Mutations in a minibinder against Solirubrobacter ParB

The surface that this binder covered on the chromosome partitioning protein ParB from Solirubrobacter had two parts. One was a hydrophobic loop of methionine, leucine and prolines. Beside it lay a polar patch rich in arginine and histidine. The binder was a helical miniprotein of 66 residues. All structures and outcomes here were computed with a structural model, so they are plausible predictions that no experiment has checked.

Target sequence: MFKTGGALIDAETAFTRARRGARLRRLRRARVQLPVYSTPHVVTARGGVHEIPIEAIHGTLEPSRATQFDATFAPVRASARRRWERVWIAEERGVMLPPISVVPVDGGYAVRDGHHRVSVARARGAIAIDAAIGY

Starting binder sequence: MTEEELARLEAAADYFVERQLRNREPNEKDLEEYFEFYEDDGNYTPEQVEIMIEIAKARIAEAKRR

Backbone model:
Amino acid sequence: MFKTGGALIDAETAFTRARRGARLRRLRRARVQLPVYSTPHVVTARGGVHEIPIEAIHGTLEPSRATQFDATFAPVRASARRRWERVWIAEERGVMLPPISVVPVDGGYAVRDGHHRVSVARARGAIAIDAAIGY
Amino acid sequence: MTEEELARLEAAADYFVERQLRNREPNEKDLEEYFEFYEDDGNYTPEQVEIMIEIAKARIAEAKRR
Repeated sequence: MFKTGGALIDAETAFTRARRGARLRRLRRARVQLPVYSTPHVVTARGGVHEIPIEAIHGTLEPSRATQFDATFAPVRASARRRWERVWIAEERGVMLPPISVVPVDGGYAVRDGHHRVSVARARGAIAIDAAIGY
Repeated sequence: MTEEELARLEAAADYFVERQLRNREPNEKDLEEYFEFYEDDGNYTPEQVEIMIEIAKARIAEAKRR
């Protein structure tokens, strides 16, 4: 068993499992599309970096990401694999990752940047994530 | 690039540096890997990532002169 290959195998398995979960929810008609929010007000002032609950993350500012992830941030398309696995491997290694970028919406947050980081954090069972609030 | 875009890059670099200086031993390998994750989501260009890296390096160098 090769130690250097274990993290890559684990990441591959995790992505496949997460994507399969999204497919099962779709078949059961329980899958909800990741909501897309507009940015009707762009705030230049920043709220700083805070730890926010993953459950408070309600959608995305990026329409293209709504096709890659479902409402639970599970990966839907194979095109997410490479970036998703890179994030998973970094988490396994304990590498510090940058905060995601979110804006406030409807009592929660929409992701501006960091969709793969949210998806991996959720798949790893995290309940919170560091976020730069504002834009 | 707009002033707002530059301020965003500066804030991201400053956040990294302050967090790393609190841990006392910034590692340049961690610096480059950290900022590459901004490019992975496609919301930052490679040029913007390089700018954040250079700002962070400058901040670290300033801190080390003390």

At the start, the binder's first helix laid Y15 against target V49 and P99, and F16, R19 and Q20 against target M96. From the second helix, Y34, F37 and Y38 covered the target's M96 to P98 stretch, while E36 and D40 paired with target R86. In the following binder loop, D41 reached into the basic patch, and N43 and Y44 rested on target D113.

The first design, D40K in the second helix, scored far below the start. The aspartate had formed a salt bridge with target R86 and a backbone hydrogen bond to target R83. With lysine, the binder could not be placed reliably, probably because a positive charge now faced two arginines.

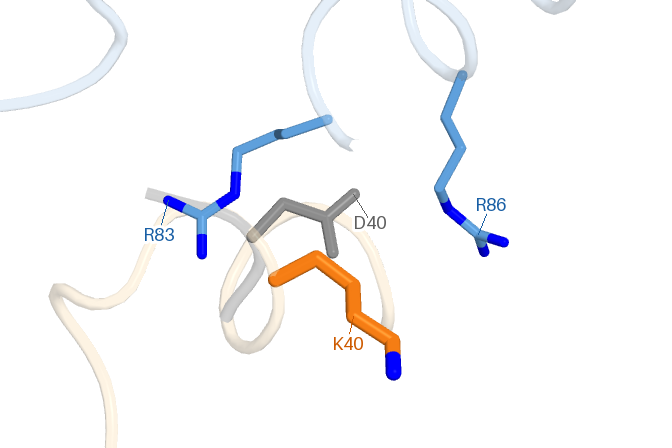
D40K beside target R83 and R86, with the old side chain in gray, the new one in orange and target residues in blue. Here and below, any dashes link polar atoms that lie close in one sampled model; the text follows the consensus of the predictions, so the two can differ.

R8D+R19K+Y38F, also made on the starting design, was predicted to weaken binding. Binder position 8 no longer held a like charge near target R112, but the aspartate only grazed target T44. K19 and F38 kept the contacts with target M96 and P98, and binder Y44 gained a hydrogen bond to target R112. These contacts did not explain the loss.

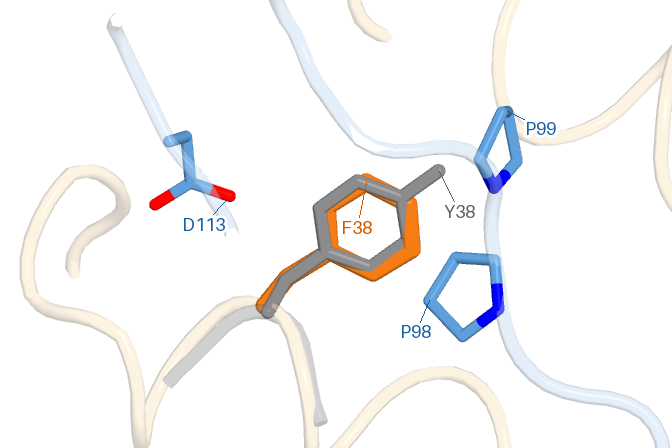
Y38F with target P98, P99 and D113.

With E36W in the second helix, predicted affinity fell. The glutamate's salt bridge to target R86 disappeared, and the tryptophan found no lasting partner. A useful charge pair seemed to have been traded for bulk that the target did not use.

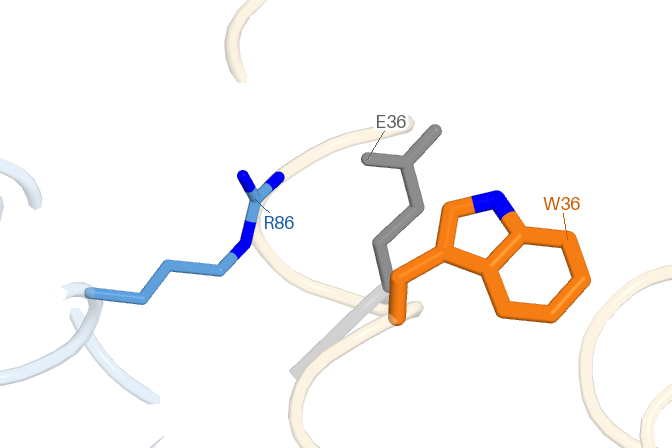
E36W next to target R86.

N23R, in the first helix, was predicted to strengthen binding and was carried forward as the best design so far. The asparagine had made no stable contact, whereas the longer arginine lay against target M96 and hydrogen bonded to the backbone of target G94. That extra reach along the loop probably outweighed the loss of a backbone hydrogen bond between binder D41 and target R65.

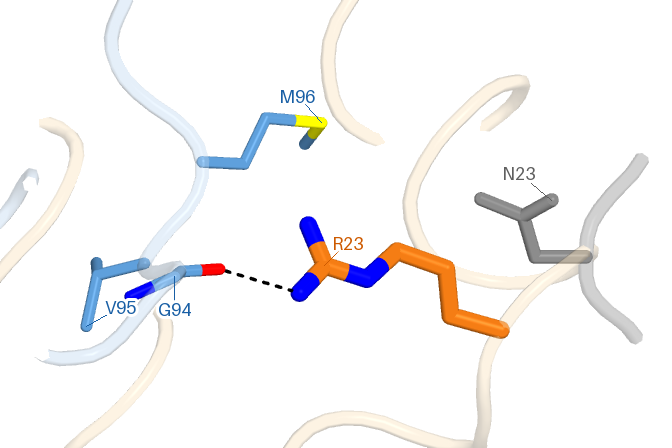
N23R with target G94, V95 and M96.

Adding D30N in the second helix gave a design that scored below N23R alone. Neither side chain made steady contact with the target. Elsewhere, binder D40 lost its salt bridge to target R86 and engaged target H116, while binder E33 paired with target R93. The cost may have come indirectly from this rearrangement.

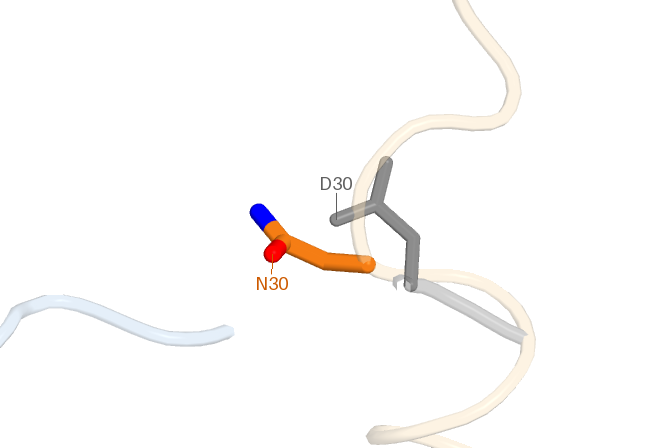
D30N on the binder, with no target residue near enough to be drawn.

F16L+D40S+Y44R was expected to reduce affinity sharply, and it yielded no dependable bound structure. It removed the ring lying on target M96 and the acid paired with target R86, and put a positive charge where a tyrosine had brushed target D113. Losing D40 was a plausible cause given D40K, but the three effects could not be separated.

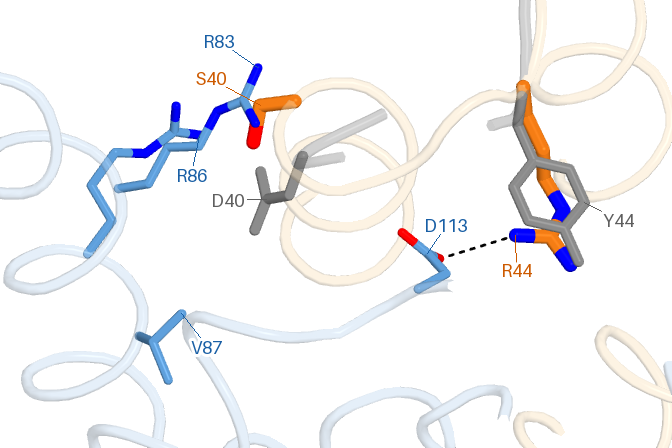
D40S and Y44R with target R83, R86, V87 and D113.

After Y15H in the first helix, predicted affinity fell. Histidine still covered target V49 and P99, but lacked the hydrogen bond that the tyrosine made to target D130 in the best design so far. The shorter ring probably could not span that gap, and a new bond from binder R19 to the backbone of target L97 did not appear to compensate.

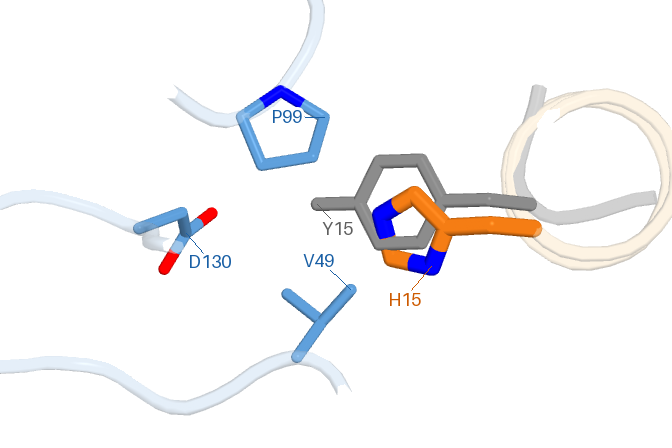
Y15H with target V49, P99 and D130.

Q20K, further along the same helix, scored below the best design so far. Lysine leaned on target M96 as glutamine had, and binder D41 regained its backbone hydrogen bond to target R65, so the contacts offered no clear reason. Another positive charge close to binder R19 and R23 may have been unfavorable.

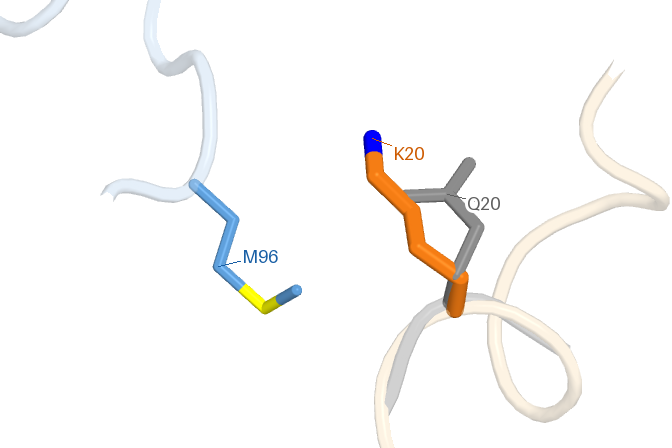
Q20K beside target M96.

The design F16L+R23H+N43Y was predicted to weaken binding greatly. Binder F16 and R23 had both touched target M96, with R23 also bonding to target G94, and binder N43 had hydrogen bonded to target D113 and the backbone of target R112. The variant's position on the target was uncertain. With both parts of the interface altered together, no single mutation could be blamed.

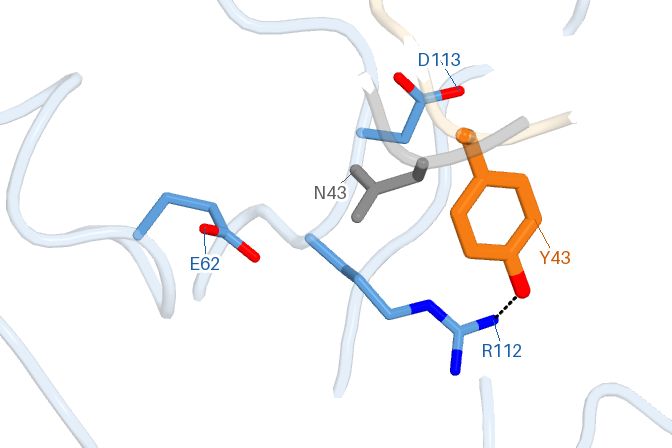
N43Y with target E62, R112 and D113.

With Y38G alone, predicted affinity fell steeply. The tyrosine had rested on target P98, and the glycine variant had no trustworthy binding mode. Aromatic rings pack well against proline, whereas glycine offers no side chain and tends to loosen a helix. Either effect could have unsettled the binder's second helix.

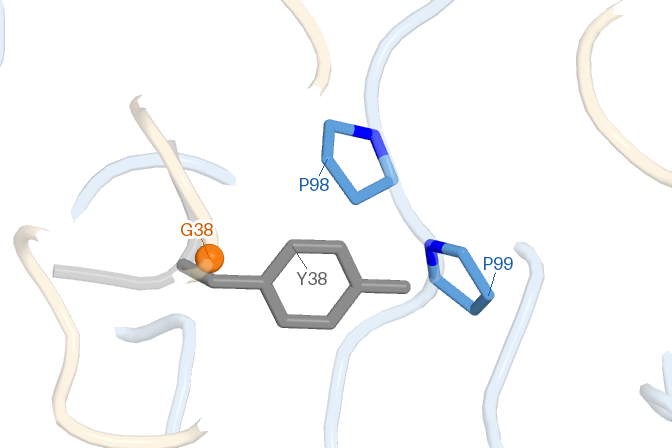
Y38G next to target P98 and P99.

R8E+Q20L+F37D scored far below the best design so far and could not be placed with confidence. Binder R8 had lacked a steady partner and Q20 had touched target M96, but F37 had nestled among target R86, V87, A90, L97 and P98. Putting a charge into that largely hydrophobic pocket was the likeliest cause, although it was not tested alone.

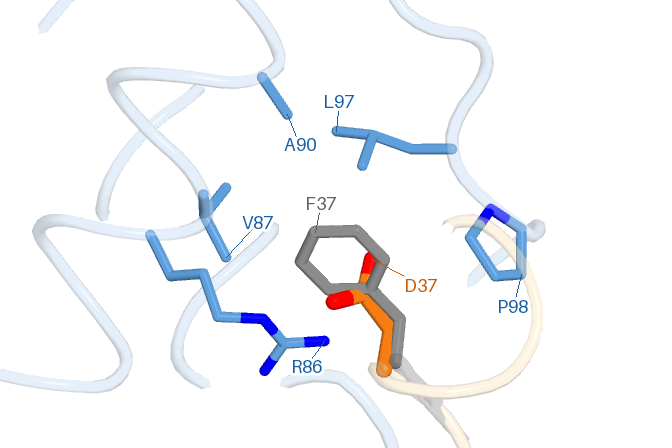
F37D, with the variant laid onto the earlier design's pose, among target R86, V87, A90, L97 and P98.

A7G+R8M+Y34K was expected to reduce affinity by a wide margin, and no reliable complex emerged. Binder positions 7 and 8 had not been holding the target, while Y34 had lain across target M96, L97 and P98. Lysine was probably a poor substitute for that broad ring, and glycine may also have destabilized the first helix.

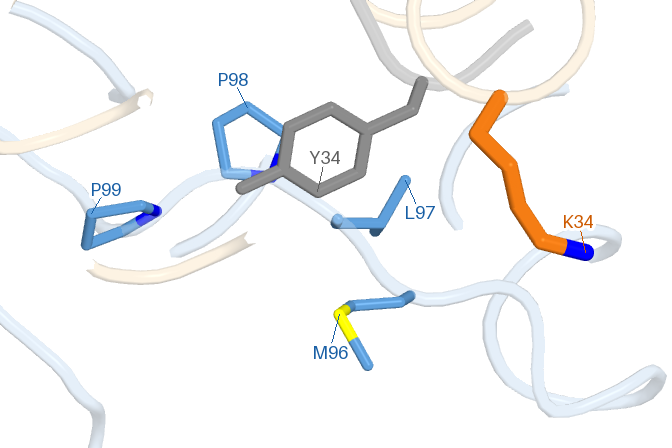
Y34K with target M96, L97, P98 and P99.

For E33S+E36L+D41N, predicted affinity fell heavily, and the binding geometry was left unresolved. In the best design so far, the two glutamates had only skimmed target R86, and D41 had sat against target G114. Those contacts looked modest, but removing three negative charges at once probably cost much of the attraction to the basic patch.

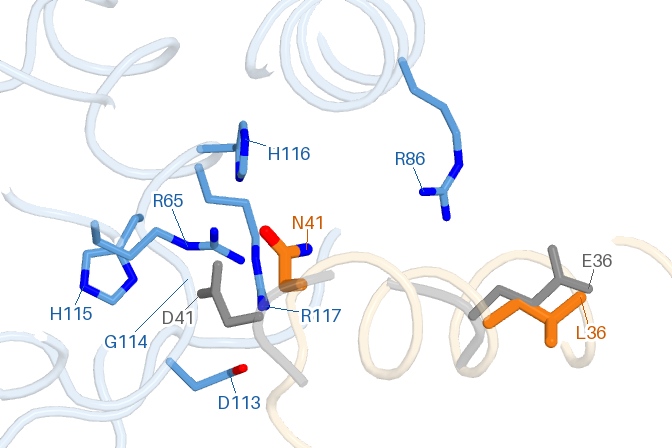
D41N and E36L, with the variant overlaid on the earlier design's pose, near target R65, R86 and D113 through R117.

R23L+F37E+Y44H was predicted to weaken binding severely. L23 gave up the arginine's contacts with target G94 and M96, and H44, like the tyrosine, made only glancing contact with target D113. E37 formed salt bridges with target R86 and R117 and still touched target P98, but no longer met target V87, A90 or L97. The new charge pairs apparently could not repay the contacts lost at binder positions 23 and 37.

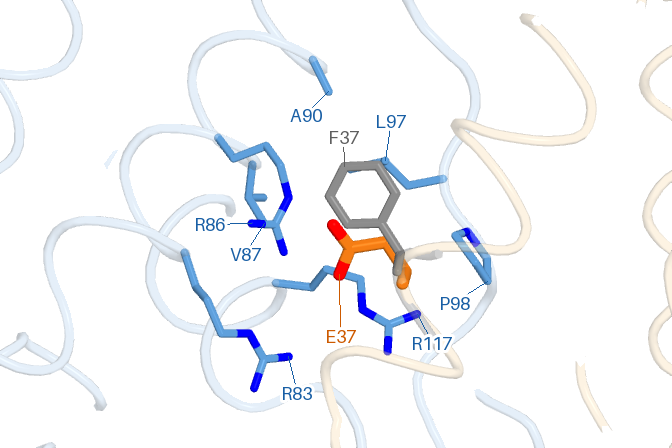
F37E with target R83, R86, V87, A90, L97, P98 and R117.

F37I on its own scored below the best design so far. Isoleucine kept contact with target V87, L97 and P98 and added target R117, but lost target R86 and A90. The loss was milder than in the two combinations with an acid here, suggesting that the pocket suited a hydrophobic side chain and was better filled by a large, flat ring.

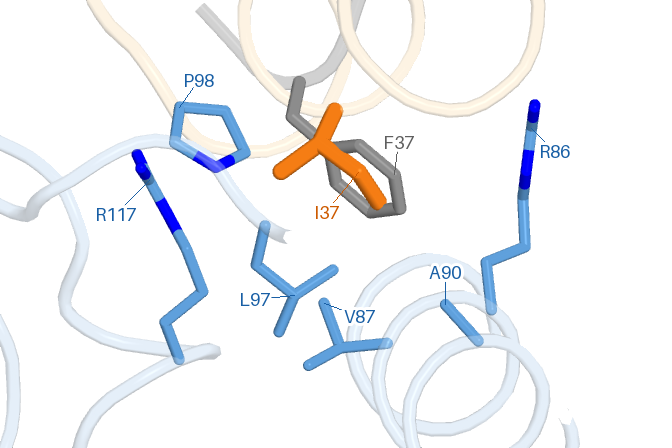
F37I among target R86, V87, A90, L97, P98 and R117.

Y15E+F16K+E33I was expected to reduce affinity greatly and gave no credible bound arrangement. The two first-helix rings had covered target V49, P99 and M96, with Y15 also bonding to target D130, while binder E33 had hardly reached target R86. Charged replacements probably suited the hydrophobic surface poorly, and E15 may have been repelled by target D130.

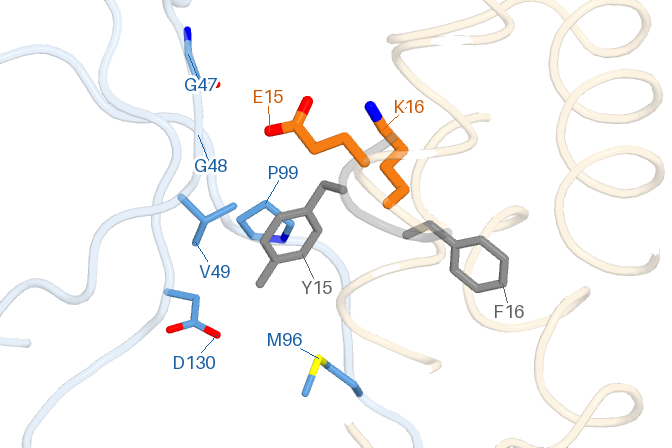
Y15E and F16K with target G47, G48, V49, M96, P99 and D130.

With R8E+E25D+N43Y, predicted affinity rose, and all three mutations joined N23R in the best design so far. Where binder R8 had found no steady partner, E8 formed a salt bridge with target R112 and touched target A45. Y43 gave up the asparagine's contacts with target D113, lying against target R112 and hydrogen bonding to it. D25, in a binder loop, stayed out of contact, while binder F37 and D41 gained backbone hydrogen bonds to target R117 and R65, respectively.

The joint hold on target R112 was a reasonable explanation, although no mutation was isolated. R8E and N43Y had each appeared in a design that scored far lower, so those losses may have come from the accompanying mutations, or the two may have needed each other.

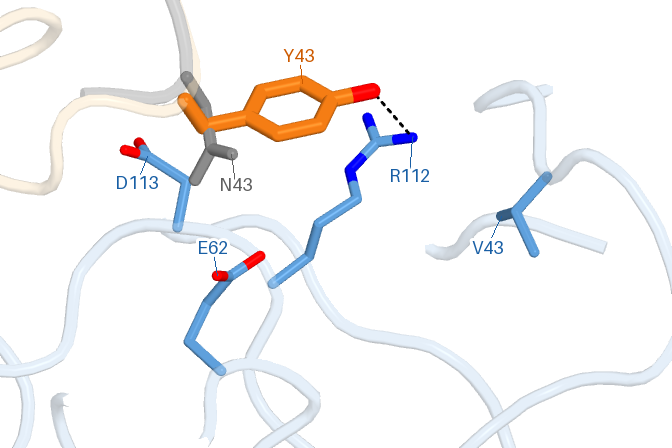
N43Y with target V43, E62, R112 and D113.

Built on that design, E4D+E8D+Y34R scored far below it and had no well-defined position on the target. Binder E4 had only brushed target T44. Shortening E8 may have broken its salt bridge to target R112, and Y34R removed the ring spanning target M96 to P98. Both designs with a positive residue at binder position 34 thus fared badly, though each carried other mutations.

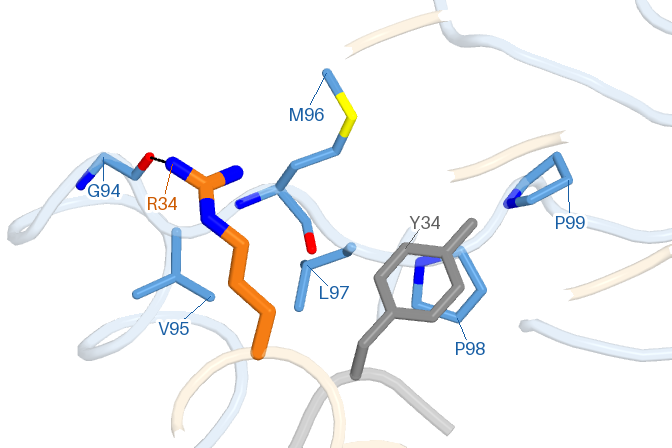
Y34R beside the target loop from G94 to P99.

Y15H+F16Y+R59K left predicted affinity about the same and was not carried forward. H15 still lay on target V49 and P99, Y16 kept a ring on target M96, and position 59 in the binder's third helix had no steady contact before or after. Y15H alone had been costly earlier, but by now Y15 no longer bonded to target D130, so there may have been less to lose. Compensation by the other two mutations was also possible.

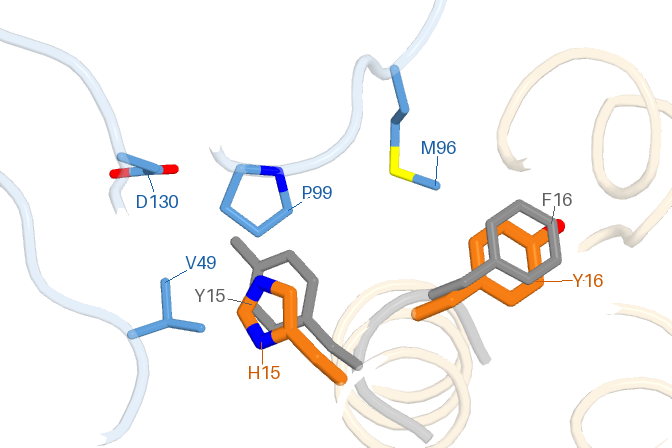
Y15H and F16Y with target V49, M96, P99 and D130.

The best design overall was R8E+N23R+E25D+N43Y. It scored far above the start, and its interface was predicted with confidence.

Best design sequence: MTEEELAELEAAADYFVERQLRRRDPNEKDLEEYFEFYEDDGYYTPEQVEIMIEIAKARIAEAKRR

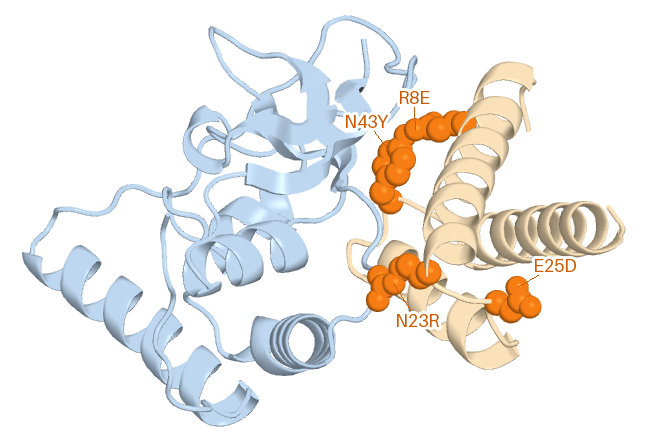
The whole final complex, with the target in pale blue, the binder in pale orange and the side chains that differ from the start as orange spheres.

Over the target's hydrophobic loop, the predictions favored aromatic side chains. The clearest cases were binder F37, in the pocket lined by target V87, L97 and P98, and a ring at binder position 38 on target P98. Rings at binder positions 16 and 34 were supported only by combined mutations, and tyrosine was the safer choice at position 15. Along the same target loop, the predictions favored glutamine over lysine at binder position 20, and an arginine at position 23 reaching the backbone of target G94.

Facing the basic patch, they favored acids: binder D40 at target R83 and R86, binder D41 at target R65 and G114 to H116, and glutamate over tryptophan at binder position 36. Target R112 was best met by the combination that included binder E8 and Y43. The changes to avoid, according to these predictions, were reversing or stripping the negative charge opposite the arginines, replacing the interface rings with charged residues, and putting glycine in place of the ring at binder position 38.